Redesigning an antibody against an XRE family transcriptional regulator

Target, an XRE family transcriptional regulator from Cyanobacteriota: MPIRNKIKALAESRGDNTNYKFWKRSGLPQTTAYRVYRNPAAYPSEAVLEVICAAYGVQPGDCLEYVPETASDEQDDSGD

Starting antibody Fv: VH: QVQLQQSGAELARPGASVKLSCKASGYNFAFGYTSWVKQRTGQGLEWIGENFAQTGTIYHNEKFRGKATLTADKSSSTAYVQLSSLTSEDSAVYFCARLSSLDGFDYWGQGTLVTVSA VL: DVLMTQTPLSLPVSLGDQASISCRSSQSLQDDNGDNYLEWYLQKPGQSPKLLIYKASNRVSGVPDRFSGSGSGTDFTLKISRVEAEDLGVYYCFQHFYAQSTFGGGTKLEIK

Predicted structure:
Amino acid sequence: MPIRNKIKALAESRGDNTNYKFWKRSGLPQTTAYRVYRNPAAYPSEAVLEVICAAYGVQPGDCLEYVPETASDEQDDSGD
Amino acid sequence: QVQLQQSGAELARPGASVKLSCKASGYNFAFGYTSWVKQRTGQGLEWIGENFAQTGTIYHNEKFRGKATLTADKSSSTAYVQLSSLTSEDSAVYFCARLSSLDGFDYWGQGTLVTVSA
Amino acid sequence: DVLMTQTPLSLPVSLGDQASISCRSSQSLQDDNGDNYLEWYLQKPGQSPKLLIYKASNRVSGVPDRFSGSGSGTDFTLKISRVEAEDLGVYYCFQHFYAQSTFGGGTKLEIK
């Protein structure tokens, strides 16, 4: 999964270090909050990103990151 | 000074509807839950449900499904509960309360008495 | 739904007695960080409920230190070390850890 959410790390940086705290702070539906908090492979929708950005005063780029899938393996490095 | 000011007492006939209000001041109303709590005379507290105004997220006690409709108006910082198809069992005091971050209901409205009589 | 069971339903005391009120939840109220999201409220006649204890054991500012909350997971206790007249009323435990929040049935603290 080359694009991952980093919503857990963001929430932790604001003191919301459990999925329960993130759920209550964000006001997202519980299922949505727990899914994006627990799973870096979960892709937040535009609406979910808007809510999180508003709740934490951040930009979408603070919620997502690019992690090269096989770039940590030798195969991708050998092609470059 | 956080305040939750509730609307005045209601006298209603069976089958009617009433809409109760809870006006918040002194805090960020949109980014918090407002809960509603029912208490019949001499009885315990019953949680009706709650609304997070910014997202429109609503949770409710299944017992009140179809009976209580929760809404909120961010521009006036006011939460509402509409009680429909009233019966004598709906006669109660209705409180609103805010969930302060994670610390529970630290501020409560004064309660609104609803009396349903034939 | 999470069932919240309080015991006793009525607790007659003399002023100065210790009082102990139990609350049991049908599911754990403990988050991954070890915090227990259980609250205690006191309602005096004709008044709105007042928050006394949050996160099982934390007193709200202005609540006398004769009130103490304890417990974890599913079993919680509120103790009053020396009951005063202002402590009389109905005590409720409450959870908002799950999407459907639940009050306990209440415990009436009253004079013998």
């Amino acid at each position: 999964m080359p694009i991952r959410n980093k919503i857990k790390a963001l929430a932790e940086s604001r003191g919301d270090n459990t999925n329960y705290k993130f759920w209550k702070r964000s006001g997202l539906p519980q299922t949505t909050a727990y899914r994006v908090y627990r799973n870096p492979a979960a892709y937040p929708s535009e609406a979910v990103l808007e809510v999180i950005c508003a709740a934490y005063g951040v930009q979408p780029g603070d919620c997502l990151e690019y992690v090269p899938e096989t770039a940590s393996d030798e195969q991708d490095d050998s092609g470059d | 000074q956080v305040q939750l000011q509730q609307s005045g007492a209601e006298l209603a006939r069976p089958g009617a509807s009433v809409k109760l209000s809870c006006k918040a001041s002194g805090y960020n109303f949109a980014f918090g839950y407002t809960s509603w709590v029912k208490q019949r005379t001499g009885q315990g507290l019953e949680w009706i449900g709650e609304n997070f105004a910014q997202t429109g997220t609503i949770y409710h006690n299944e017992k009140f499904r179809g009976k209580a409709t929760l809404t909120a108006d961010k521009s006036s910082s006011t939460a509402y509960v509409q009680l429909s198809s009233l019966t004598s069992e709906d006669s109660a005091v209705y409180f609103c309360a805010r969930l302060s971050s994670l610390d529970g209901f630290d501020y409560w409205g004064q309660g609104t008495l609803v009396t349903v009589s034939a | 739904d999470v069932l919240m069971t309080q015991t006793p339903l009525s607790l007659p005391v003399s002023l100065g007695d210790q009082a102990s009120i139990s609350c049991r939840s049908s599911q754990s109220l403990q988050d991954d960080n070890g915090d227990n999201y259980l609250e205690w409220y006191l309602q005096k006649p004709g008044q709105s409920p007042k928050l006394l204890i949050y996160k099982a054991s934390n007193r709200v500012s202005g609540v006398p230190d004769r009130f103490s909350g304890s417990g974890s997971g599913t079993d919680f206790t509120l103790k009053i070390s020396r009951v005063e007249a202002e402590d009389l009323g109905v005590y409720y435990c409450f959870q908002h850890f799950y999407a459907q929040s639940t009050f306990g049935g209440g415990t009436k603290l009253e004079i013998k």

The site includes a helical stretch carrying Y20, K21, W23, K24, R25 and S26, with T18 in the preceding loop. It continues through the G27 to P29 loop to Q30, and takes in a helical patch of E50, V51, A54 and A55. Target residues have no prefix, while antibody residues carry H: for the heavy chain or L: for the light, numbered sequentially along each chain.

All structures and binding outcomes here are computed, not measured. Each variant is built on and compared with the best design so far, initially the starting antibody.

Variant 1. H:F31 rests on A54 and A55, L:N33 touches T18, L:H96 hydrogen-bonds to Y20 and K24, and H:I58 has no lasting contact. Would H:F31L, H:I58T, L:N33D and L:H96S together be worth keeping?

Result: Not especially; predicted binding barely changes, and the starting design stays. L:D33 gains a salt bridge with K21, while H:L31 loses A55 and L:S96 loses Y20. Gains and losses may cancel.

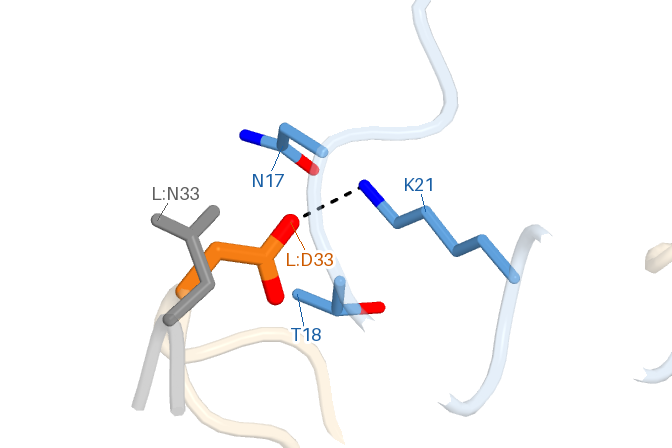
L:N33D with target N17, T18 and K21, showing the old side chain in gray, the new in orange and target residues in blue. The close-ups each come from a single predicted structure, whose polar contacts are dashed; some don't hold up in repeat predictions, and the text doesn't count them.

Variant 2. H:Y59 lies against W23 and hydrogen-bonds to it and the Q30 backbone, while L:Y37 and L:F97 touch Y20. What is the expected outcome of H:Y59P, L:Y37M and L:F97W?

Result: Binding is likely impaired. The antibody docks differently, with H:P59 and L:M37 making no stable contact and L:W97 meeting Q30 and Y34. Losing aromatic partners for Y20 and W23 is a plausible cause.

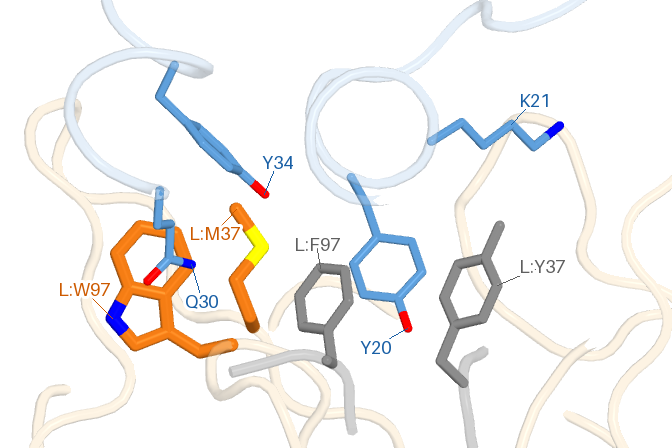
L:F97W and L:Y37M with target Y20, K21, Q30 and Y34.

Variant 3. H:T57 hydrogen-bonds to the G27 backbone, H:Y59 holds W23 and Q30, L:D31 touches T18, and H:L102 has no regular partner. Do H:T57A, H:Y59H, H:L102W and L:D31M raise binding?

Result: They don't; they lower predicted binding sharply. No reliable complex emerges. Alanine lacks threonine's hydroxyl and histidine has less reach than tyrosine, so lost hydrogen bonds may contribute.

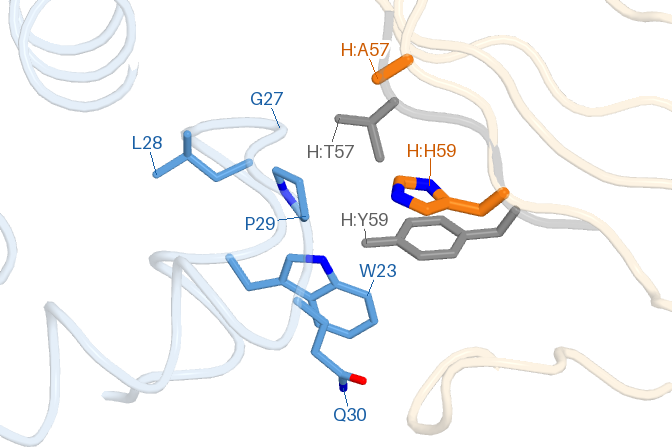
H:Y59H and H:T57A, overlaid on the earlier pose, with target W23, G27, L28, P29 and Q30.

Variant 4. H:T57 and H:Y59 engage G27, W23 and Q30, H:L99 leans on K24, and L:Y37 meets Y20. True or false: would H:T57D, H:Y59F, H:L99P and L:Y37S boost affinity?

Result: False; expected affinity falls steeply. The antibody cannot be placed with confidence. Four contacting residues change at once, so none can be singled out.

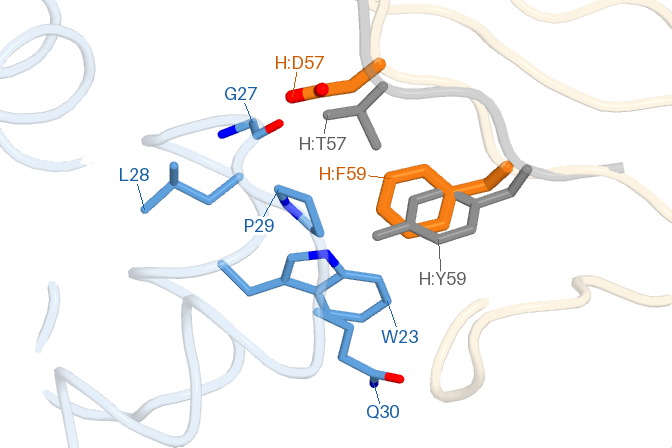
H:Y59F and H:T57D, overlaid on the earlier pose, with target W23, G27, L28, P29 and Q30.

Variant 5. H:Y59 and L:Y37 sit against W23 and Y20 respectively, while L:D35 makes no sustained contact. Do H:Y59Q, L:D35F and L:Y37L leave binding unchanged?

Result: No, modelled binding goes far down. L:L37 still meets Y20, but L:F35 only brushes K21 and H:Q59 hardly reaches W23 or Q30. Glutamine probably cannot replace the broad face of a tyrosine ring.

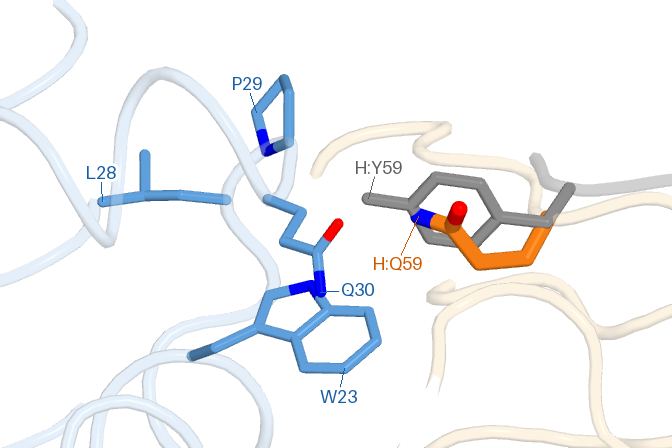
H:Y59Q with target W23, L28, P29 and Q30.

Variant 6. L:H96, in CDR-L3, presses against Y20 and hydrogen-bonds to it, while its backbone bonds to K24. Is L:H96S alone a help, a hindrance or neither?

Result: A predicted hindrance. Serine keeps only a glancing contact with Y20. The same substitution retains the K24 bond in variant 1, so its cost seems to depend on the surrounding sequence.

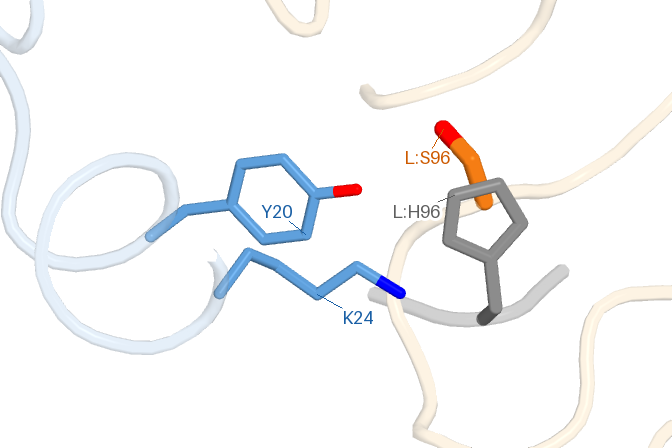
L:H96S with target Y20 and K24.

Variant 7. L:D32, in CDR-L1, just grazes N19. If L:D32Y were adopted, would it be worth keeping?

Result: No, predicted binding declines greatly, with no dependable docking. The faint original contact does not explain this. The loop may need aspartate's small size or negative charge.

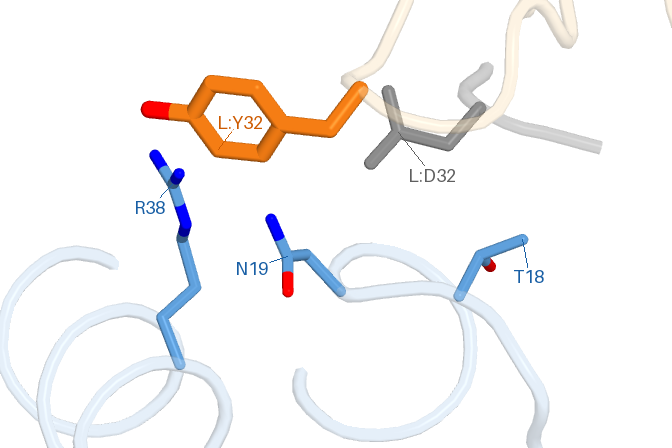
L:D32Y with target T18, N19 and R38.

Variant 8. Its neighbor L:N33 rests against T18. How is L:N33Y expected to compare with the best design so far?

Result: Binding is likely to be severely impaired, and the arrangement of the complex becomes uncertain. Since the similarly sized aspartate can replace asparagine in variant 1, tyrosine may simply be too bulky here.

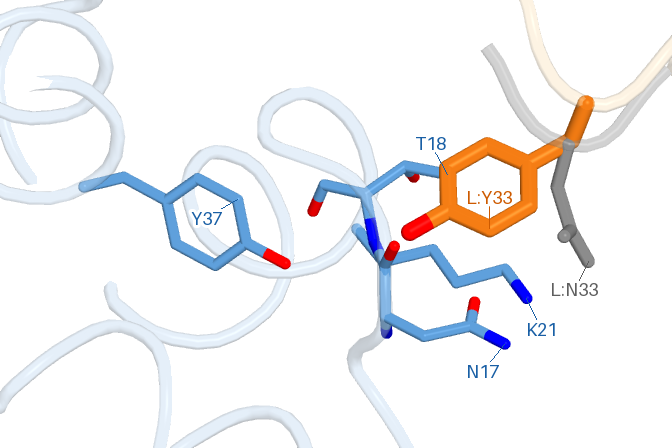
L:N33Y, overlaid on the earlier pose, with target N17, T18, K21 and Y37.

Variant 9. H:F31 covers A54 and A55, H:Y33 lies against K24, and L:F97 meets Y20. Do H:F31K, H:Y33G and L:F97N raise binding?

Result: They don't; computed binding is much weaker, and no convincing pose remains. Removing three rings probably strips away nonpolar contact surface across the site.

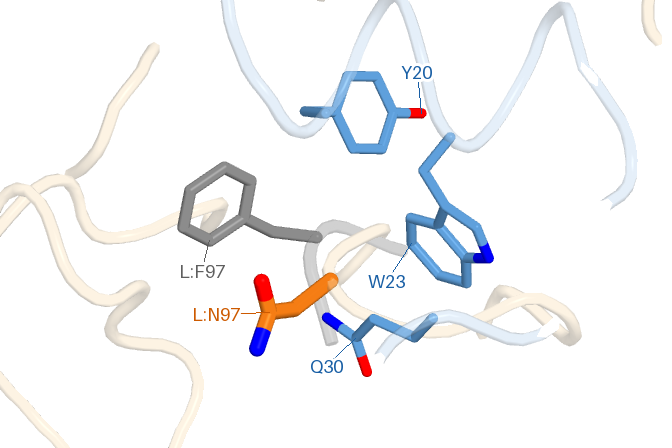
L:F97N with target Y20, W23 and Q30.

Variant 10. H:T57 bonds to the G27 backbone, L:N33 touches T18, L:A99 touches W23, and H:G104 has no persistent contact. True or false: would H:T57R, H:G104N, L:N33D and L:A99G boost affinity?

Result: False; predicted affinity drops heavily, with no trustworthy structure to inspect. L:N33D is tolerated in variant 1, which casts suspicion on the others. A long arginine may fit poorly where threonine meets the target backbone.

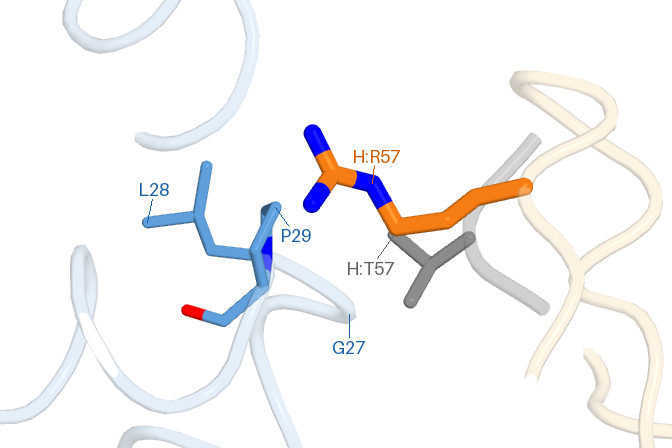
H:T57R, overlaid on the earlier pose, with target G27, L28 and P29.

Variant 11. L:H96 has hydrogen bonds to Y20 and K24. Does L:H96G leave binding unchanged?

Result: Yes, predicted binding is about the same, and histidine stays. Glycine only skims Y20, W23 and K24. The histidine ring therefore looks dispensable, and the contacts do not explain why serine fares worse.

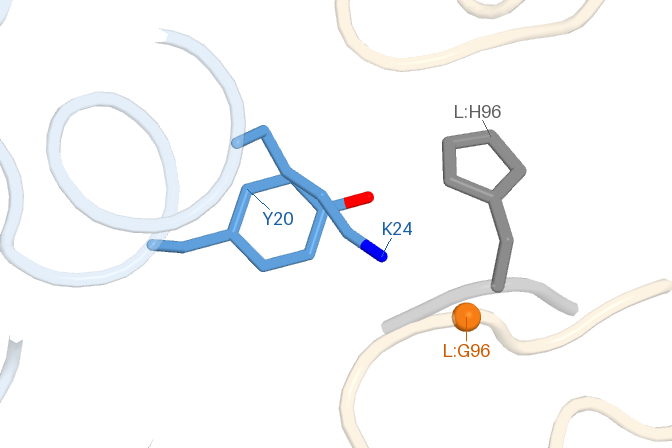
L:H96G with target Y20 and K24.

Variant 12. H:E50, in CDR-H2, forms a salt bridge with K24. What is your verdict on H:E50Y: a help, a hindrance or neither?

Result: Neither, really, in the prediction, so glutamate stays. H:Y50 hydrogen-bonds to K24, and L:H96 gains a bond to the same lysine, while H:L99 loses touch with it. Neutral hydrogen bonds may make up for the missing charge pair.

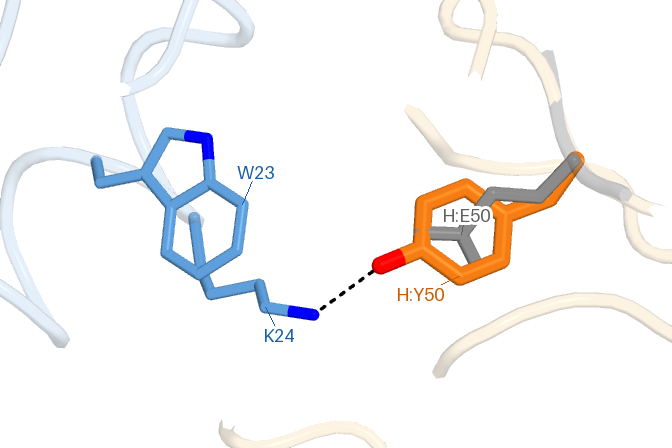
H:E50Y with target W23 and K24.

Variant 13. L:Y98, in CDR-L3, makes only light contact with W23. Would L:Y98P be worth keeping?

Result: No, modelled binding declines sharply. Proline has no stable target contact, and H:L99 comes away from K24. Because proline restricts the backbone, it may distort the loop that presents L:H96, L:F97 and L:A99.

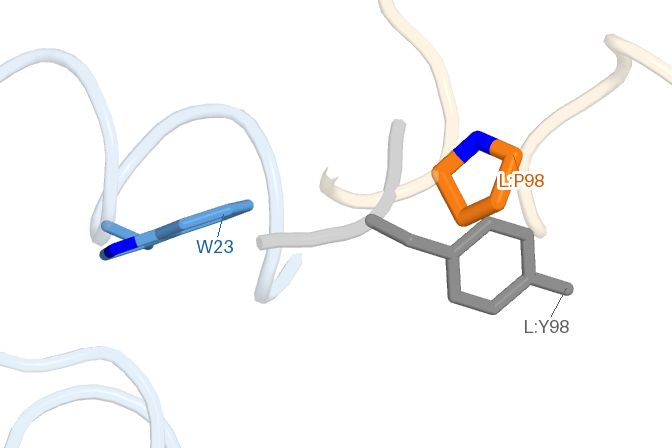
L:Y98P with target W23.

Variant 14. H:F31 contacts A54 and A55, H:Y33 contacts K24, H:Y59 holds W23 and Q30, and L:D31 touches T18. What outcome do you expect from H:F31R, H:Y33L, H:Y59R and L:D31S?

Result: Binding is likely to be greatly impaired. H:R59 hydrogen-bonds to the W23 and L28 backbones but brings positive charge close to K24. The other new residues make only marginal contacts, and H:T55 loses G27 and V51. Repulsion and poorer packing probably outweigh the new bonds.

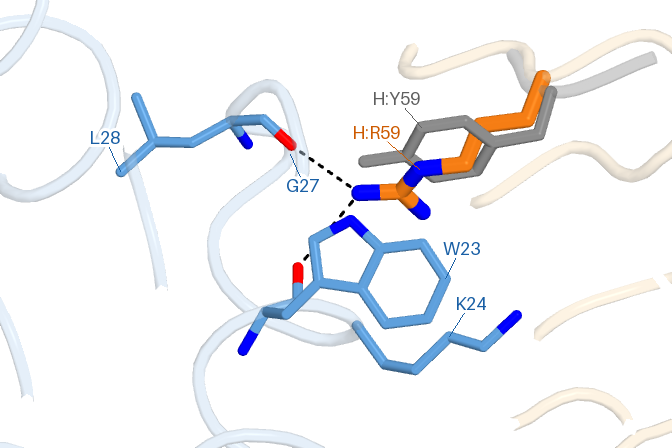
H:Y59R with target W23, K24, G27 and L28, the old binder overlaid on the new pose.

Variant 15. H:L99, in CDR-H3, sets its nonpolar side chain against K24. Does H:L99D raise binding?

Result: It does in the prediction, and this becomes the best design so far. The pose shifts: H:F31 leaves A54 and A55 for R14 and R25, bonding to R25 through its own backbone, and H:F52 leaves S26. H:D99 itself has no consistent contact, so no direct interaction of its own explains the gain. Its negative charge may suit the positive stretch of K21, K24 and R25.

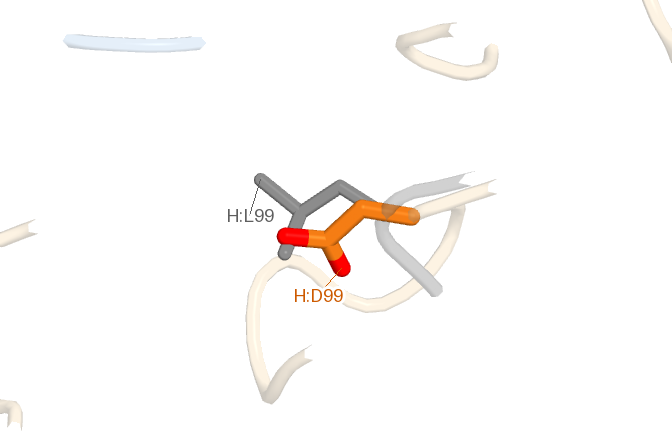
H:L99D, with the old binder overlaid on the new pose and no target residue near enough to draw.

Variant 16. With H:L99D carried forward, the backbone of H:S101 in CDR-H3 hydrogen-bonds to K21. True or false: would H:S101H boost affinity?

Result: False; expected affinity stays about level, and serine is retained. Histidine bonds to the K21 backbone and lies against K24 and R25. The pose moves, returning H:F31 to A54 and A55 at the expense of R14 and R25, in what appears to be an even trade.

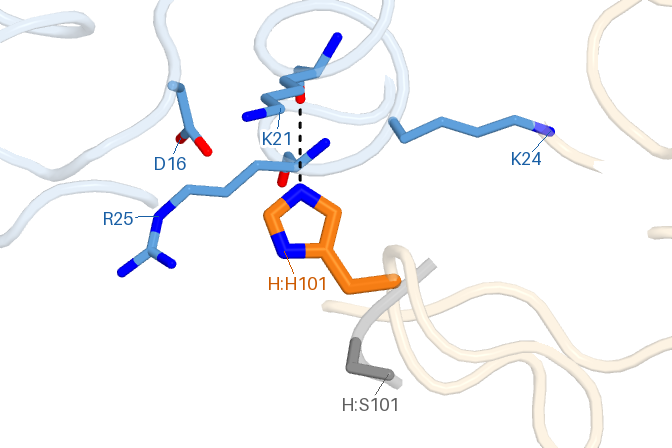
H:S101H with target D16, K21, K24 and R25, the old binder overlaid on the new pose.

Variant 17. In the best design so far, H:G32 grazes R25, L:N33 brushes T18 and N19, L:K55 sits near the like-charged K21, and L:F97 rests on Y20. Do H:G32D, L:N33D, L:K55R and L:F97L leave binding unchanged?

Result: No, predicted binding goes up, and all four are carried forward. L:D33 hydrogen-bonds to the N19 backbone, and L:L97 preserves the Y20 contact. H:D32 still only grazes R25, and L:R55 remains near K21. The added acids may complement this basic surface, although no substitution can be credited alone.

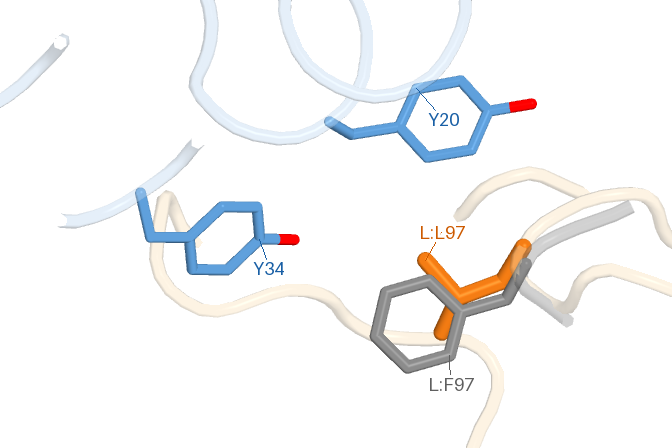
L:F97L with target Y20 and Y34.

Variant 18. H:F31 now touches A55, Y56 and G57, and its backbone bonds to R25. H:Y33 lies against K24 and bonds to its backbone, while H:Q54 touches A55 and bonds to the A54 backbone. Are H:F31L, H:Y33W and H:Q54F a help, a hindrance or neither?

Result: A predicted help, and all three are kept. In a shifted pose, H:L31 meets A54, H:W33 keeps the K24 interactions while reaching G27, and H:F54 covers E50, V51 and A54. H:F52 settles on S26 and G27, and H:T55 regains its bond to the G27 backbone. The larger rings probably fit these surfaces more fully, but the gain belongs to the set.

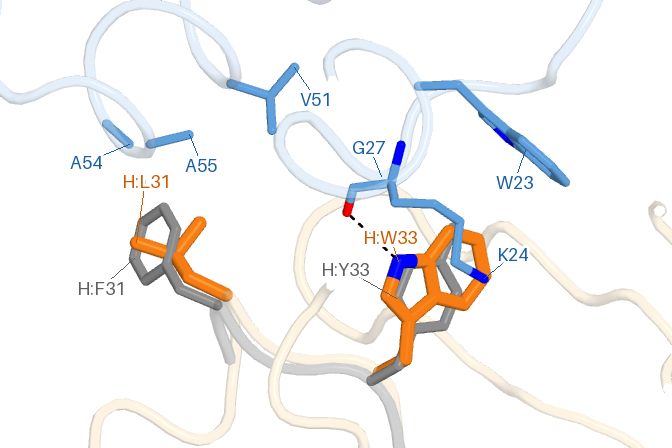
H:F31L and H:Y33W with target W23, K24, G27, V51, A54 and A55, the old binder overlaid on the new pose.

Variant 18 is the best design overall, with a confidently modelled interface and far better predicted binding than the start. It carries H:F31L, H:G32D, H:Y33W, H:Q54F, H:L99D, L:N33D, L:K55R and L:F97L.

Final design: VH: QVQLQQSGAELARPGASVKLSCKASGYNFALDWTSWVKQRTGQGLEWIGENFAFTGTIYHNEKFRGKATLTADKSSSTAYVQLSSLTSEDSAVYFCARDSSLDGFDYWGQGTLVTVSA VL: DVLMTQTPLSLPVSLGDQASISCRSSQSLQDDDGDNYLEWYLQKPGQSPKLLIYRASNRVSGVPDRFSGSGSGTDFTLKISRVEAEDLGVYYCFQHLYAQSTFGGGTKLEIK

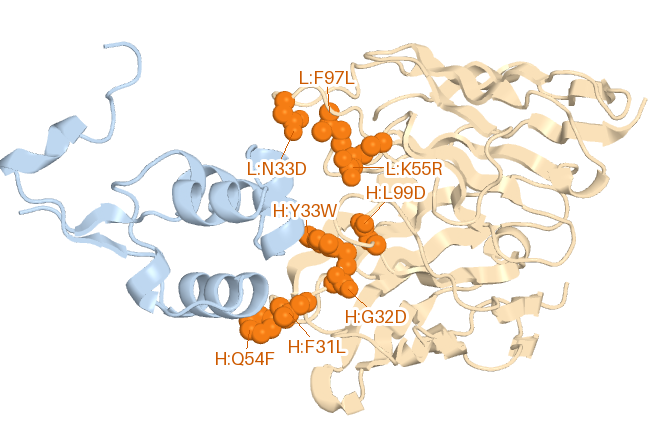
The final complex, with the target pale blue, the binder pale orange and side chains that differ from the start as orange spheres.

Against this target, the predictions favor acidic side chains facing the lysines. In the final model, H:E50 and H:D99 both form salt bridges with K24, and L:D33 pairs with K21 while joining L:D31 against T18. Only H:L99D shows a predicted benefit on its own, and a hydrogen-bonding tyrosine can stand in for H:E50 in the starting design.

They also favor aromatic and nonpolar surfaces around those charges: H:Y59 on W23, H:W33 on K24 and G27, H:F52 on S26 and G27, and H:F54 with H:L31 on the patch around A54. Y20 is met by L:Y37, L:L97 and H:L102. At the G27 loop, the small polar residues H:T55 and H:T57 supply hydrogen bonds to the target backbone.

The predictions argue against replacing H:Y59, H:T57 or L:Y37, since every variant that does so fares worse, though always alongside other substitutions. New positive charge beside K24 looks unfavorable, with the same caveat. The clearest warnings come from single substitutions: avoid the bulky rings of L:D32Y and L:N33Y, the proline of L:Y98P and, less strongly, L:H96S on its own.